Designing a nanobody against a Rhodobacterales helix-turn-helix protein

A surface that mixes lysine and arginine with glutamate, exposed backbone and a few greasy side chains is awkward to bind. A partner has to match opposite charges, cover the nonpolar parts and replace the hydrogen bonds to any water it displaces. That is the problem posed by this helix-turn-helix domain-containing protein from Rhodobacterales. Every structure and outcome here comes from computation, and no affinity has been measured.

Target: MPKLNRFEWLKAVLQSADLNSSTKAVASALSVQFANDKTGQLNPSLKTLDEFLAGMSLATIKRCLKQLVEFGWLFRSEGRGAGNHTEYDFRAPAKIIPFRPKK

Starting nanobody: QVQLQESGGGLVQAGGSLRLSCAASGHTFGNYAMGWFRQAPGKEREFVGAISFSGRGTSYADSVKDRFTISRDNAKNTVYLEMNNLKPEDTAVYYCAAAFADDYSDIEEDEVDYWGQGTQVTVSS

In silico complex, binder last:
Amino acid sequence: MPKLNRFEWLKAVLQSADLNSSTKAVASALSVQFANDKTGQLNPSLKTLDEFLAGMSLATIKRCLKQLVEFGWLFRSEGRGAGNHTEYDFRAPAKIIPFRPKK
Amino acid sequence: QVQLQESGGGLVQAGGSLRLSCAASGHTFGNYAMGWFRQAPGKEREFVGAISFSGRGTSYADSVKDRFTISRDNAKNTVYLEMNNLKPEDTAVYYCAAAFADDYSDIEEDEVDYWGQGTQVTVSS
């Protein structure tokens, strides 16, 4: 499969009717600030996200991440060793049809 | 929504063993760190142990280290606490906890998203 396109993912997230505005802000931070284009790795800690997203509480950040996971936009996997990071993968929900341009 | 239900509590003699189970409802169980807390009469609830959402990381309170083992079975949506060499000071209500936390993170009580109802463990001397 080709590498995950973080900008196509973010566009689809922004167009989702199921996600609130705070969740879309968290998704934007993940795509723009923390995604590594070369490896596809995405592993900010909750503390790192909290520090970056000034004005958003940790509780709100957790709620937004839970929404992204629950609706199938993120997959979480185990962190590496003593580094204690969650690894995230961008996903497209199987039952959600992304925006289609008119023909 | 996650609902947690503990089982396996009871009366056991000092030096004995007991296995607690916590069944979770919800298809997102594999995204939660799971833990156990306990509250003895007249004391504050305290951390016992936690297991990361992947199952690879565990942490324990010093008072139970090497005696208690936490494990999880994500296919059965269940977390377990194996308690060995039980002591009277282990007498408490044990609570299952779920938290949306970084992998390998300890679970702070204020970070817990869902609590079980609790199960009584009584260790007689």

Numbering runs sequentially along each chain, with no antibody scheme. Mutations are always in the nanobody, and the residues they touch are the target's. Each round modifies the best design so far, the incumbent, and is compared with it.

Round 1 combines Tyr32Phe in CDR1 with Asp102Gln and Asp103Asn in CDR3. Tyr32 grazes target Lys66. Asp102 rests on Ser45 and Leu46 and hydrogen-bonds to the Leu46 backbone, while Asp103 touches Glu78 and bonds through its own backbone to Thr86. Predicted binding is far weaker, with no reliable pose. Removing negative charge from a binder facing basic residues may be costly, though no single mutation can be blamed.

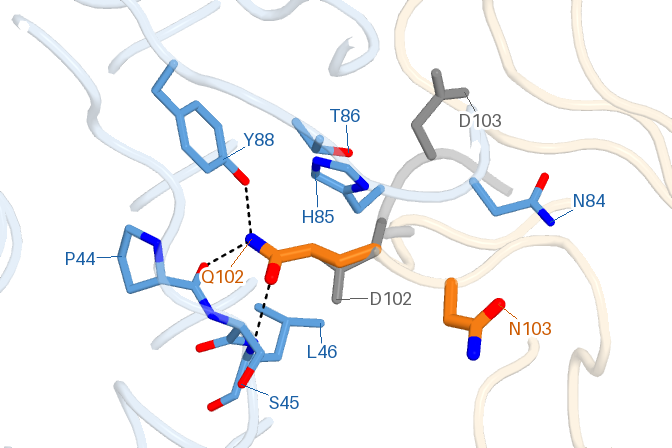
Asp102Gln and Asp103Asn near target Ser45, Leu46 and Thr86, with old side chains gray, new ones orange and target residues blue. In every panel, a dashed line is a polar contact in that particular model; the text goes by what most predictions agree on, which may be fewer bonds.

Round 2 tries Gly57Ser in CDR2, where glycine makes no lasting contact, and Tyr104Ile in CDR3, where tyrosine lies against target Asn84. The variant ranks lower, and its placement is uncertain. Isoleucine may suit that polar loop poorly, or the binder may need glycine's flexibility.

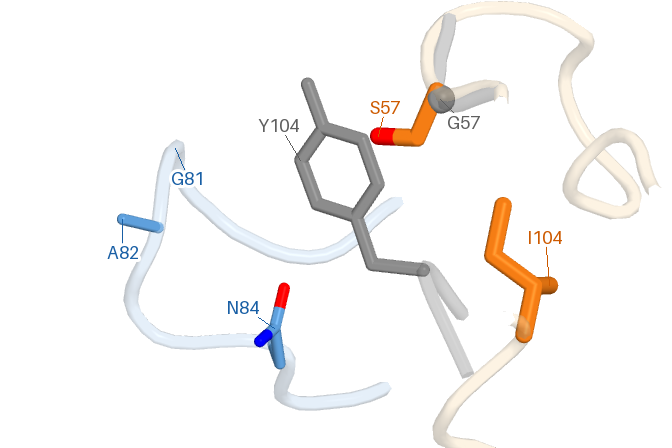
Tyr104Ile and Gly57Ser overlaid on the earlier pose, with target Gly81, Ala82 and Asn84.

In round 3 the mutations are Ser54Arg, Phe100Leu and Asp103Asn. Ser54 and Asp103 touch target Glu78, and Asp103 bonds to Thr86. Phe100 lies against Leu65, Lys66 and Arg76, with a backbone hydrogen bond to Lys62. By the model, this design is much less likely to bind, and no dependable pose emerges. Leucine may cover the patch less well than a flat ring, and arginine is bulky for a serine's place.

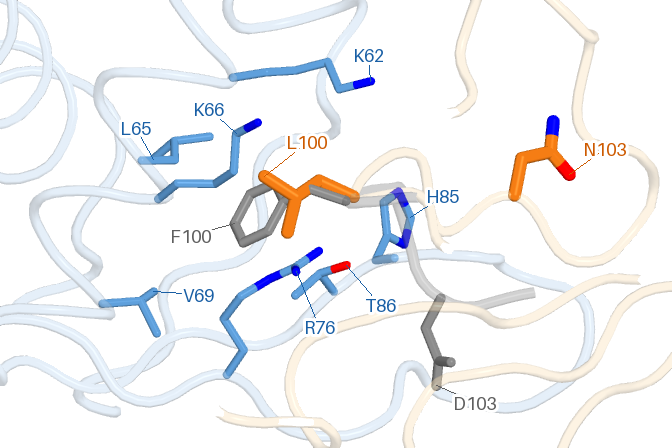
Phe100Leu and Asp103Asn overlaid on the earlier pose, with target Lys62, Leu65, Arg76 and Thr86.

Round 4 brings Arg56Ser and Tyr104Thr, replacing a CDR2 arginine that forms a salt bridge with target Glu78 and the tyrosine on Asn84. Predicted binding is stronger, and this becomes the incumbent. Ser56 still touches Glu78, Thr104 meets His85, and Asp102 gains a hydrogen bond to Thr86. The salt bridge is evidently dispensable, and smaller side chains may let the loops settle better.

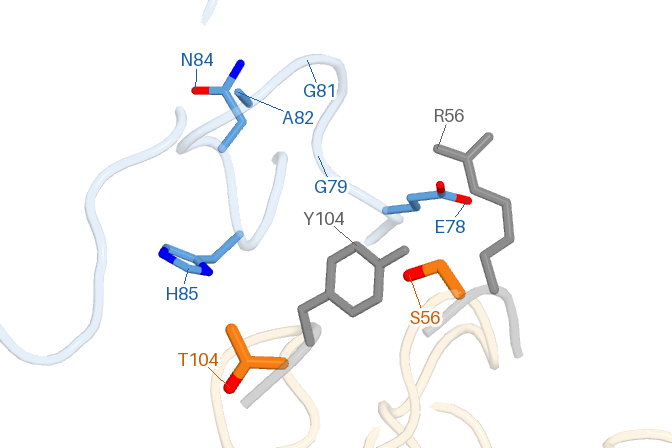
Arg56Ser and Tyr104Thr with target Glu78, Asn84 and His85.

Round 5 pairs Phe53Tyr with Asp102Gly. Phe53, in CDR2, covers target Arg76, Ser77 and Thr86, while Asp102 bonds to Leu46 and Thr86. The pair ranks far lower and cannot be placed with confidence. Glycine has no side chain to accept hydrogen bonds, a plausible cause, although the added hydroxyl could also contribute.

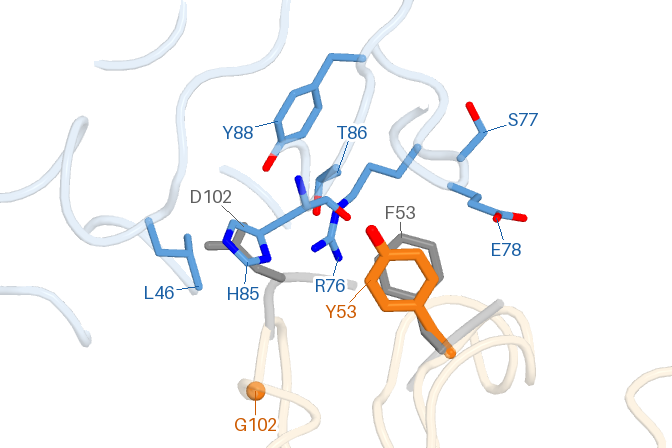
Asp102Gly and Phe53Tyr overlaid on the earlier pose, with target Leu46, Arg76, Ser77 and Thr86.

Round 6 tests Ser56Gly and Asp103Asn, changing the serine on target Glu78 and the aspartate whose backbone bonds to Thr86. The ranking is essentially unchanged, so the incumbent stays. Gly56 loses contact, and Asp102 loses its bond to Thr86. Asn103 keeps its backbone bond, touches His85 and bonds to that residue's backbone. Gains and losses may cancel, but the charge at 103 looks optional, which casts suspicion on the other mutations in rounds 1 and 3.

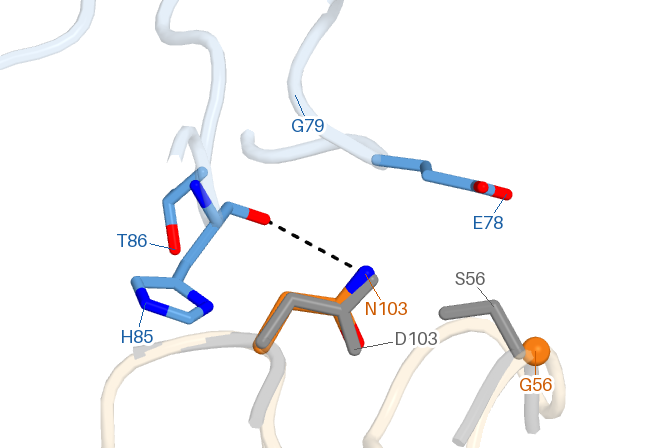
Asp103Asn and Ser56Gly with target Glu78, His85 and Thr86.

Round 7 introduces Asp102Tyr and Glu111Ser, both in CDR3. Asp102 bonds to target Leu46 and Thr86, whereas Glu111 now only brushes Lys62. Predicted binding is much weaker, without a trustworthy pose. A large ring probably cannot stand in for a compact carboxylate, and both mutations remove negative charge.

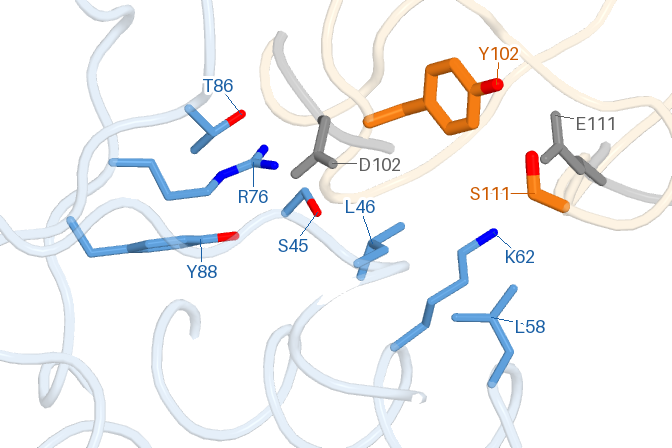
Asp102Tyr and Glu111Ser with target Ser45, Leu46, Lys62 and Thr86.

Round 8 makes Ser56Lys, Phe100Trp and Asp102Trp. Ser56 touches target Glu78, Phe100 rests among Lys62, Leu65, Lys66 and Arg76, and Asp102 sits at Ser45 and Leu46. The model finds binding far less likely and settles on no clear arrangement. Crowding is possible, as is the loss of Asp102's hydrogen bonds.

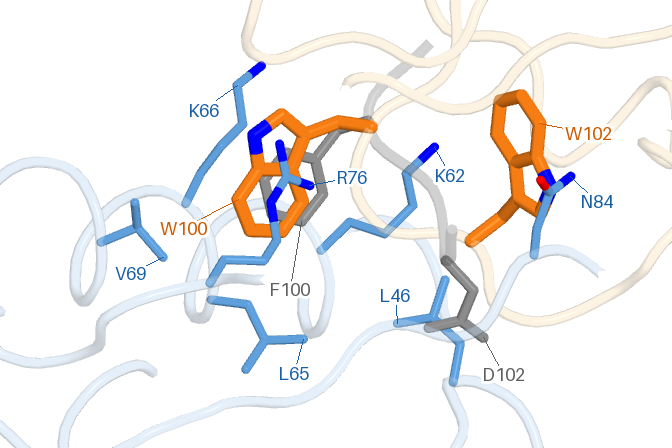
Asp102Trp and Phe100Trp with target Leu46, Lys62, Leu65 and Arg76.

Round 9 consists of Asn31Leu, Phe53Asn and Ser54Ala. The backbone of Asn31, in CDR1, bonds to target Arg76, Phe53 covers the strand there, and Ser54 meets Glu78. This variant ranks far below the incumbent, with its pose unresolved. Losing the ring's broad contact is a reasonable but unisolated explanation.

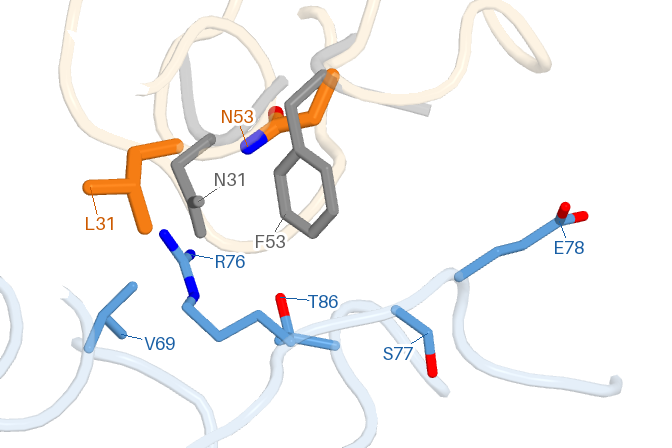
Asn31Leu and Phe53Asn overlaid on the earlier pose, with target Arg76, Ser77 and Thr86.

Round 10 changes CDR3 with Ala99Glu, Phe100Trp and Asp113Glu. Ala99 has no steady partner, Phe100 occupies the patch around target Leu65, and Asp113 forms salt bridges with Lys62 and Lys66. The design ranks higher and takes over as incumbent. Glu99 now pairs with Lys62 and Glu113 with Lys66, Trp100 keeps the phenylalanine's contacts, and Asn31 adds a hydrogen bond to Arg76. Giving each lysine its own carboxylate may be what helps. Tryptophan fits here, so it is unlikely to explain round 8 alone.

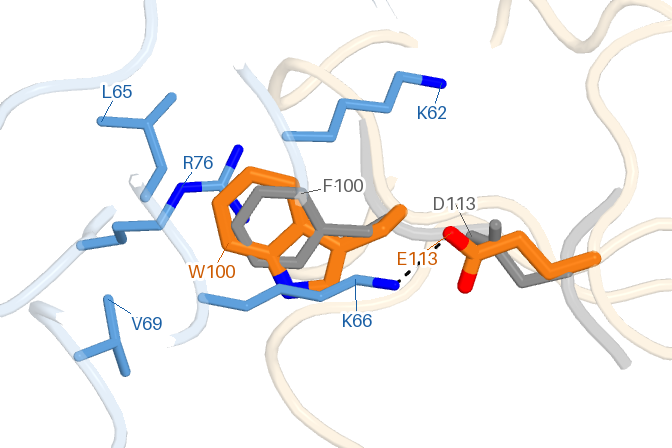
Phe100Trp and Asp113Glu with target Lys62, Leu65, Lys66 and Arg76.

Round 11 applies Phe53Met, Asp102Asn and Asp103Asn to the ring on target Arg76 and Ser77 and the aspartates that bond to Thr86. Binding is predicted to be far weaker, and no convincing pose appears. Since Asn103 is tolerated in round 6, the likelier causes are the lost ring and the lost charge at 102.

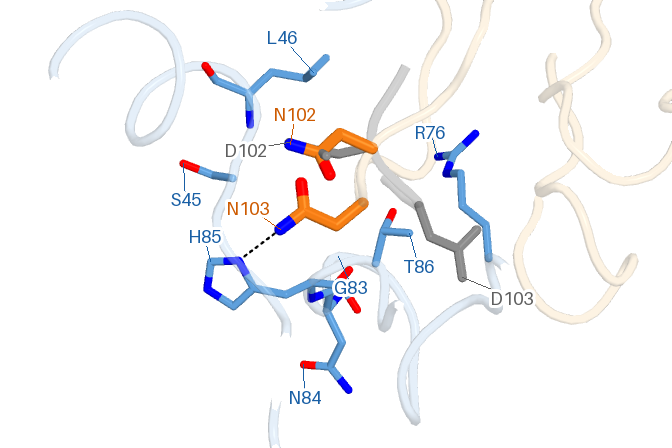
Asp102Asn and Asp103Asn with target Ser45, Leu46, His85 and Thr86.

Round 12 combines Asn31Asp, Phe53Asn and Glu111Phe. Asn31 hydrogen-bonds to target Arg76, Phe53 lies on the same strand, and Glu111 skims Lys62. The result ranks much lower. The nanobody adopts a different pose, with Phe111 against Leu46, Lys62, Leu65 and Lys66 and neither Asp31 nor Asn53 in steady contact. The new ring may compete for the patch used by residue 100, without making up for the lost grip on the strand.

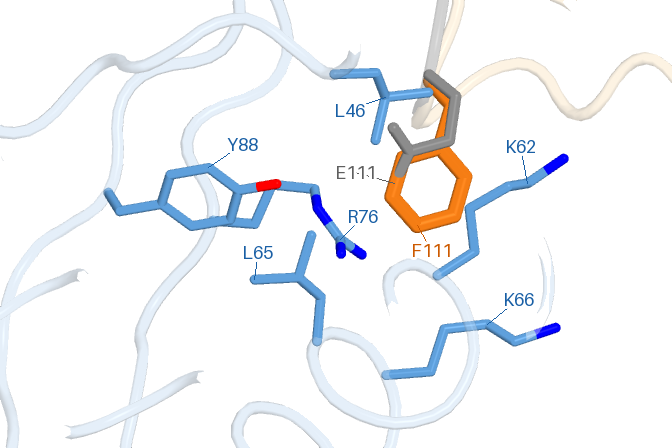
Glu111Phe with target Leu46, Lys62, Leu65 and Lys66, the old binder overlaid on the new pose.

Round 13 has Ala101Ser and Asp102Gly. Ala101 bonds through its backbone to target Arg76, and Asp102 holds Leu46 and Thr86. Binding becomes much less likely by the model, which offers no firm pose. Serine could keep a backbone bond, so losing the aspartate is the more natural suspect, as in round 5.

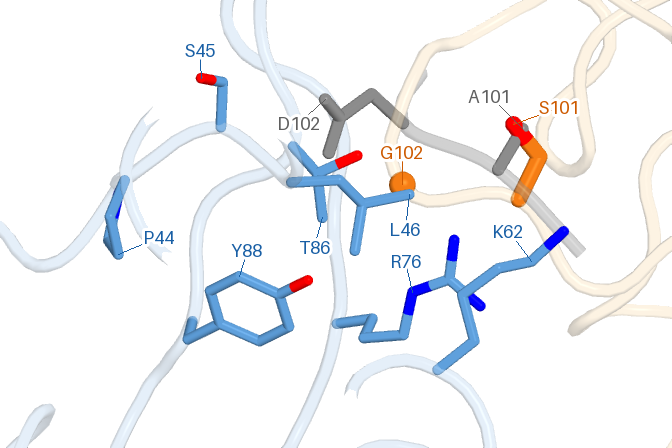
Asp102Gly and Ala101Ser with target Leu46, Arg76 and Thr86.

Round 14 tries Trp100Phe, Ala101Thr and Ser105Ala. Trp100 sits in the patch around target Leu65, the Ala101 backbone bonds to Arg76, and Ser105 has no lasting contact. Predicted binding is stronger, making this the incumbent. Phe100 and Thr101 keep their predecessors' contacts and Ala105 stays clear of the target, so contacts do not explain the gain. A change in CDR3's preferred shape is one possibility.

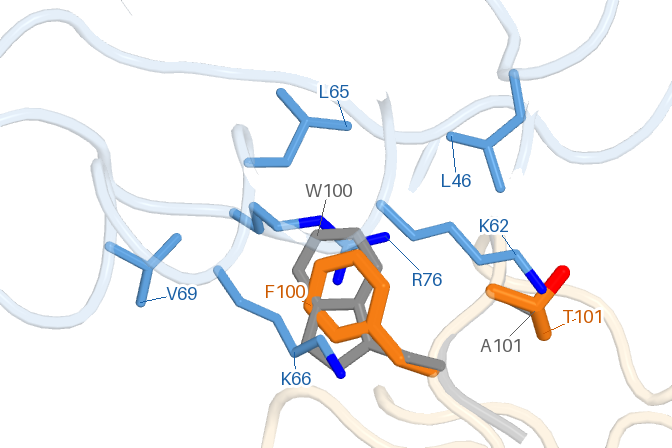
Trp100Phe and Ala101Thr with target Lys62, Leu65, Lys66 and Arg76.

Round 15 makes Ser56Asn, Phe100His and Glu111Met. Ser56 touches target Glu78, Phe100 nestles against Leu65 and its basic neighbors, and Glu111 has only fleeting contact with Lys62. The variant ranks far lower and lacks a reliable pose. Histidine's smaller, polar ring may match leucine and the lysines' hydrocarbon stems poorly, and a negative charge is lost too.

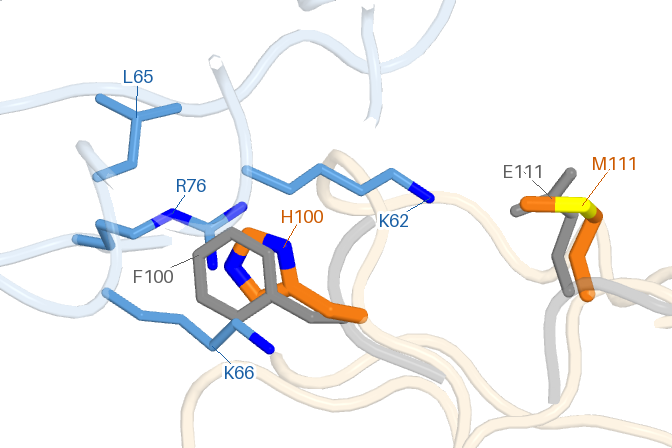
Phe100His and Glu111Met overlaid on the earlier pose, with target Lys62, Leu65, Lys66 and Arg76.

Round 16 pairs Asn31Asp with Phe53Tyr, altering the residue whose backbone bonds to target Arg76 and the ring over Arg76, Ser77 and Thr86. Predicted binding is much weaker. Yet Asp31 keeps the backbone bond, Tyr53 keeps the packing and adds hydrogen bonds to Thr86 and the Ser77 backbone, and Asp103 gains one to the Gly79 backbone. These contacts do not account for the drop. Stripping water from the new polar groups may cost more than the bonds return.

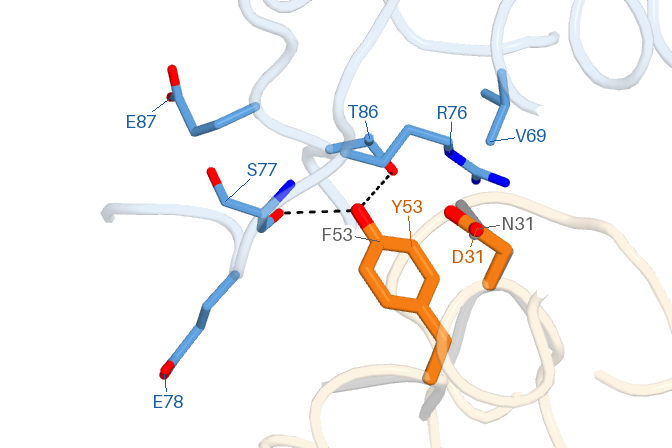
Phe53Tyr and Asn31Asp with target Arg76, Ser77 and Thr86.

Round 17 tests Ser54Asp, Phe100Tyr and Thr104Ile. Ser54 contacts target Glu78, Phe100 lies in the Leu65 patch, and Thr104 just reaches Gly83 and Asn84. By the model, binding is far less likely, with no secure placement. Asp54 could repel Glu78, the tyrosine hydroxyl may lack a partner, and Ile104 also features in the lower-ranked round 2.

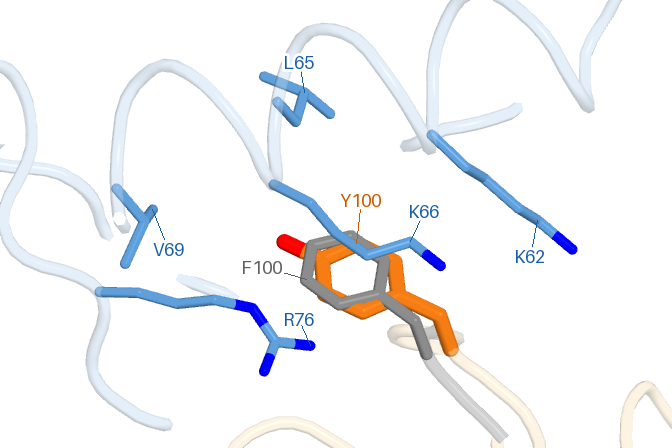
Phe100Tyr with target Lys62, Leu65, Lys66 and Arg76.

The best design overall comes from round 14. It carries Arg56Ser, Ala99Glu, Ala101Thr, Tyr104Thr, Ser105Ala and Asp113Glu, ranks far above the start and has a confidently predicted interface.

Final nanobody: QVQLQESGGGLVQAGGSLRLSCAASGHTFGNYAMGWFRQAPGKEREFVGAISFSGSGTSYADSVKDRFTISRDNAKNTVYLEMNNLKPEDTAVYYCAAEFTDDTADIEEDEVEYWGQGTQVTVSS

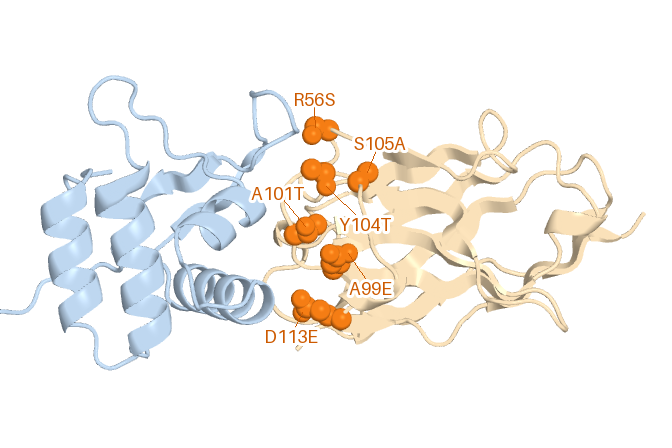
The whole final complex, with the target pale blue, the nanobody pale orange and side chains that differ from the start as orange spheres.

The predictions favor a binder that spans the target's basic helix and nearby strands, though mutations always come in groups, so individual preferences remain inferences. Binder position 100 wants phenylalanine or tryptophan against target Leu65, Lys62, Lys66 and Arg76, while position 53 wants phenylalanine over Arg76, Ser77 and Thr86. Aspartate at 102 bonds to the Leu46 backbone and Thr86, and every design replacing it ranks far lower. Glutamates at 99 and 113 suit the target's Lys62 and Lys66. Binder positions 31, 100, 101 and 103 supply backbone hydrogen bonds, so loop shape probably matters, and small polar residues do well at 54, 56 and 104.

The predictions argue against leucine or more polar rings at 100, substitutions at 53, an acid at 31 or 54, and giving up Glu111. They also warn against treating added contacts as progress, since a design can gain hydrogen bonds and rank far lower, or lose a salt bridge and rank higher.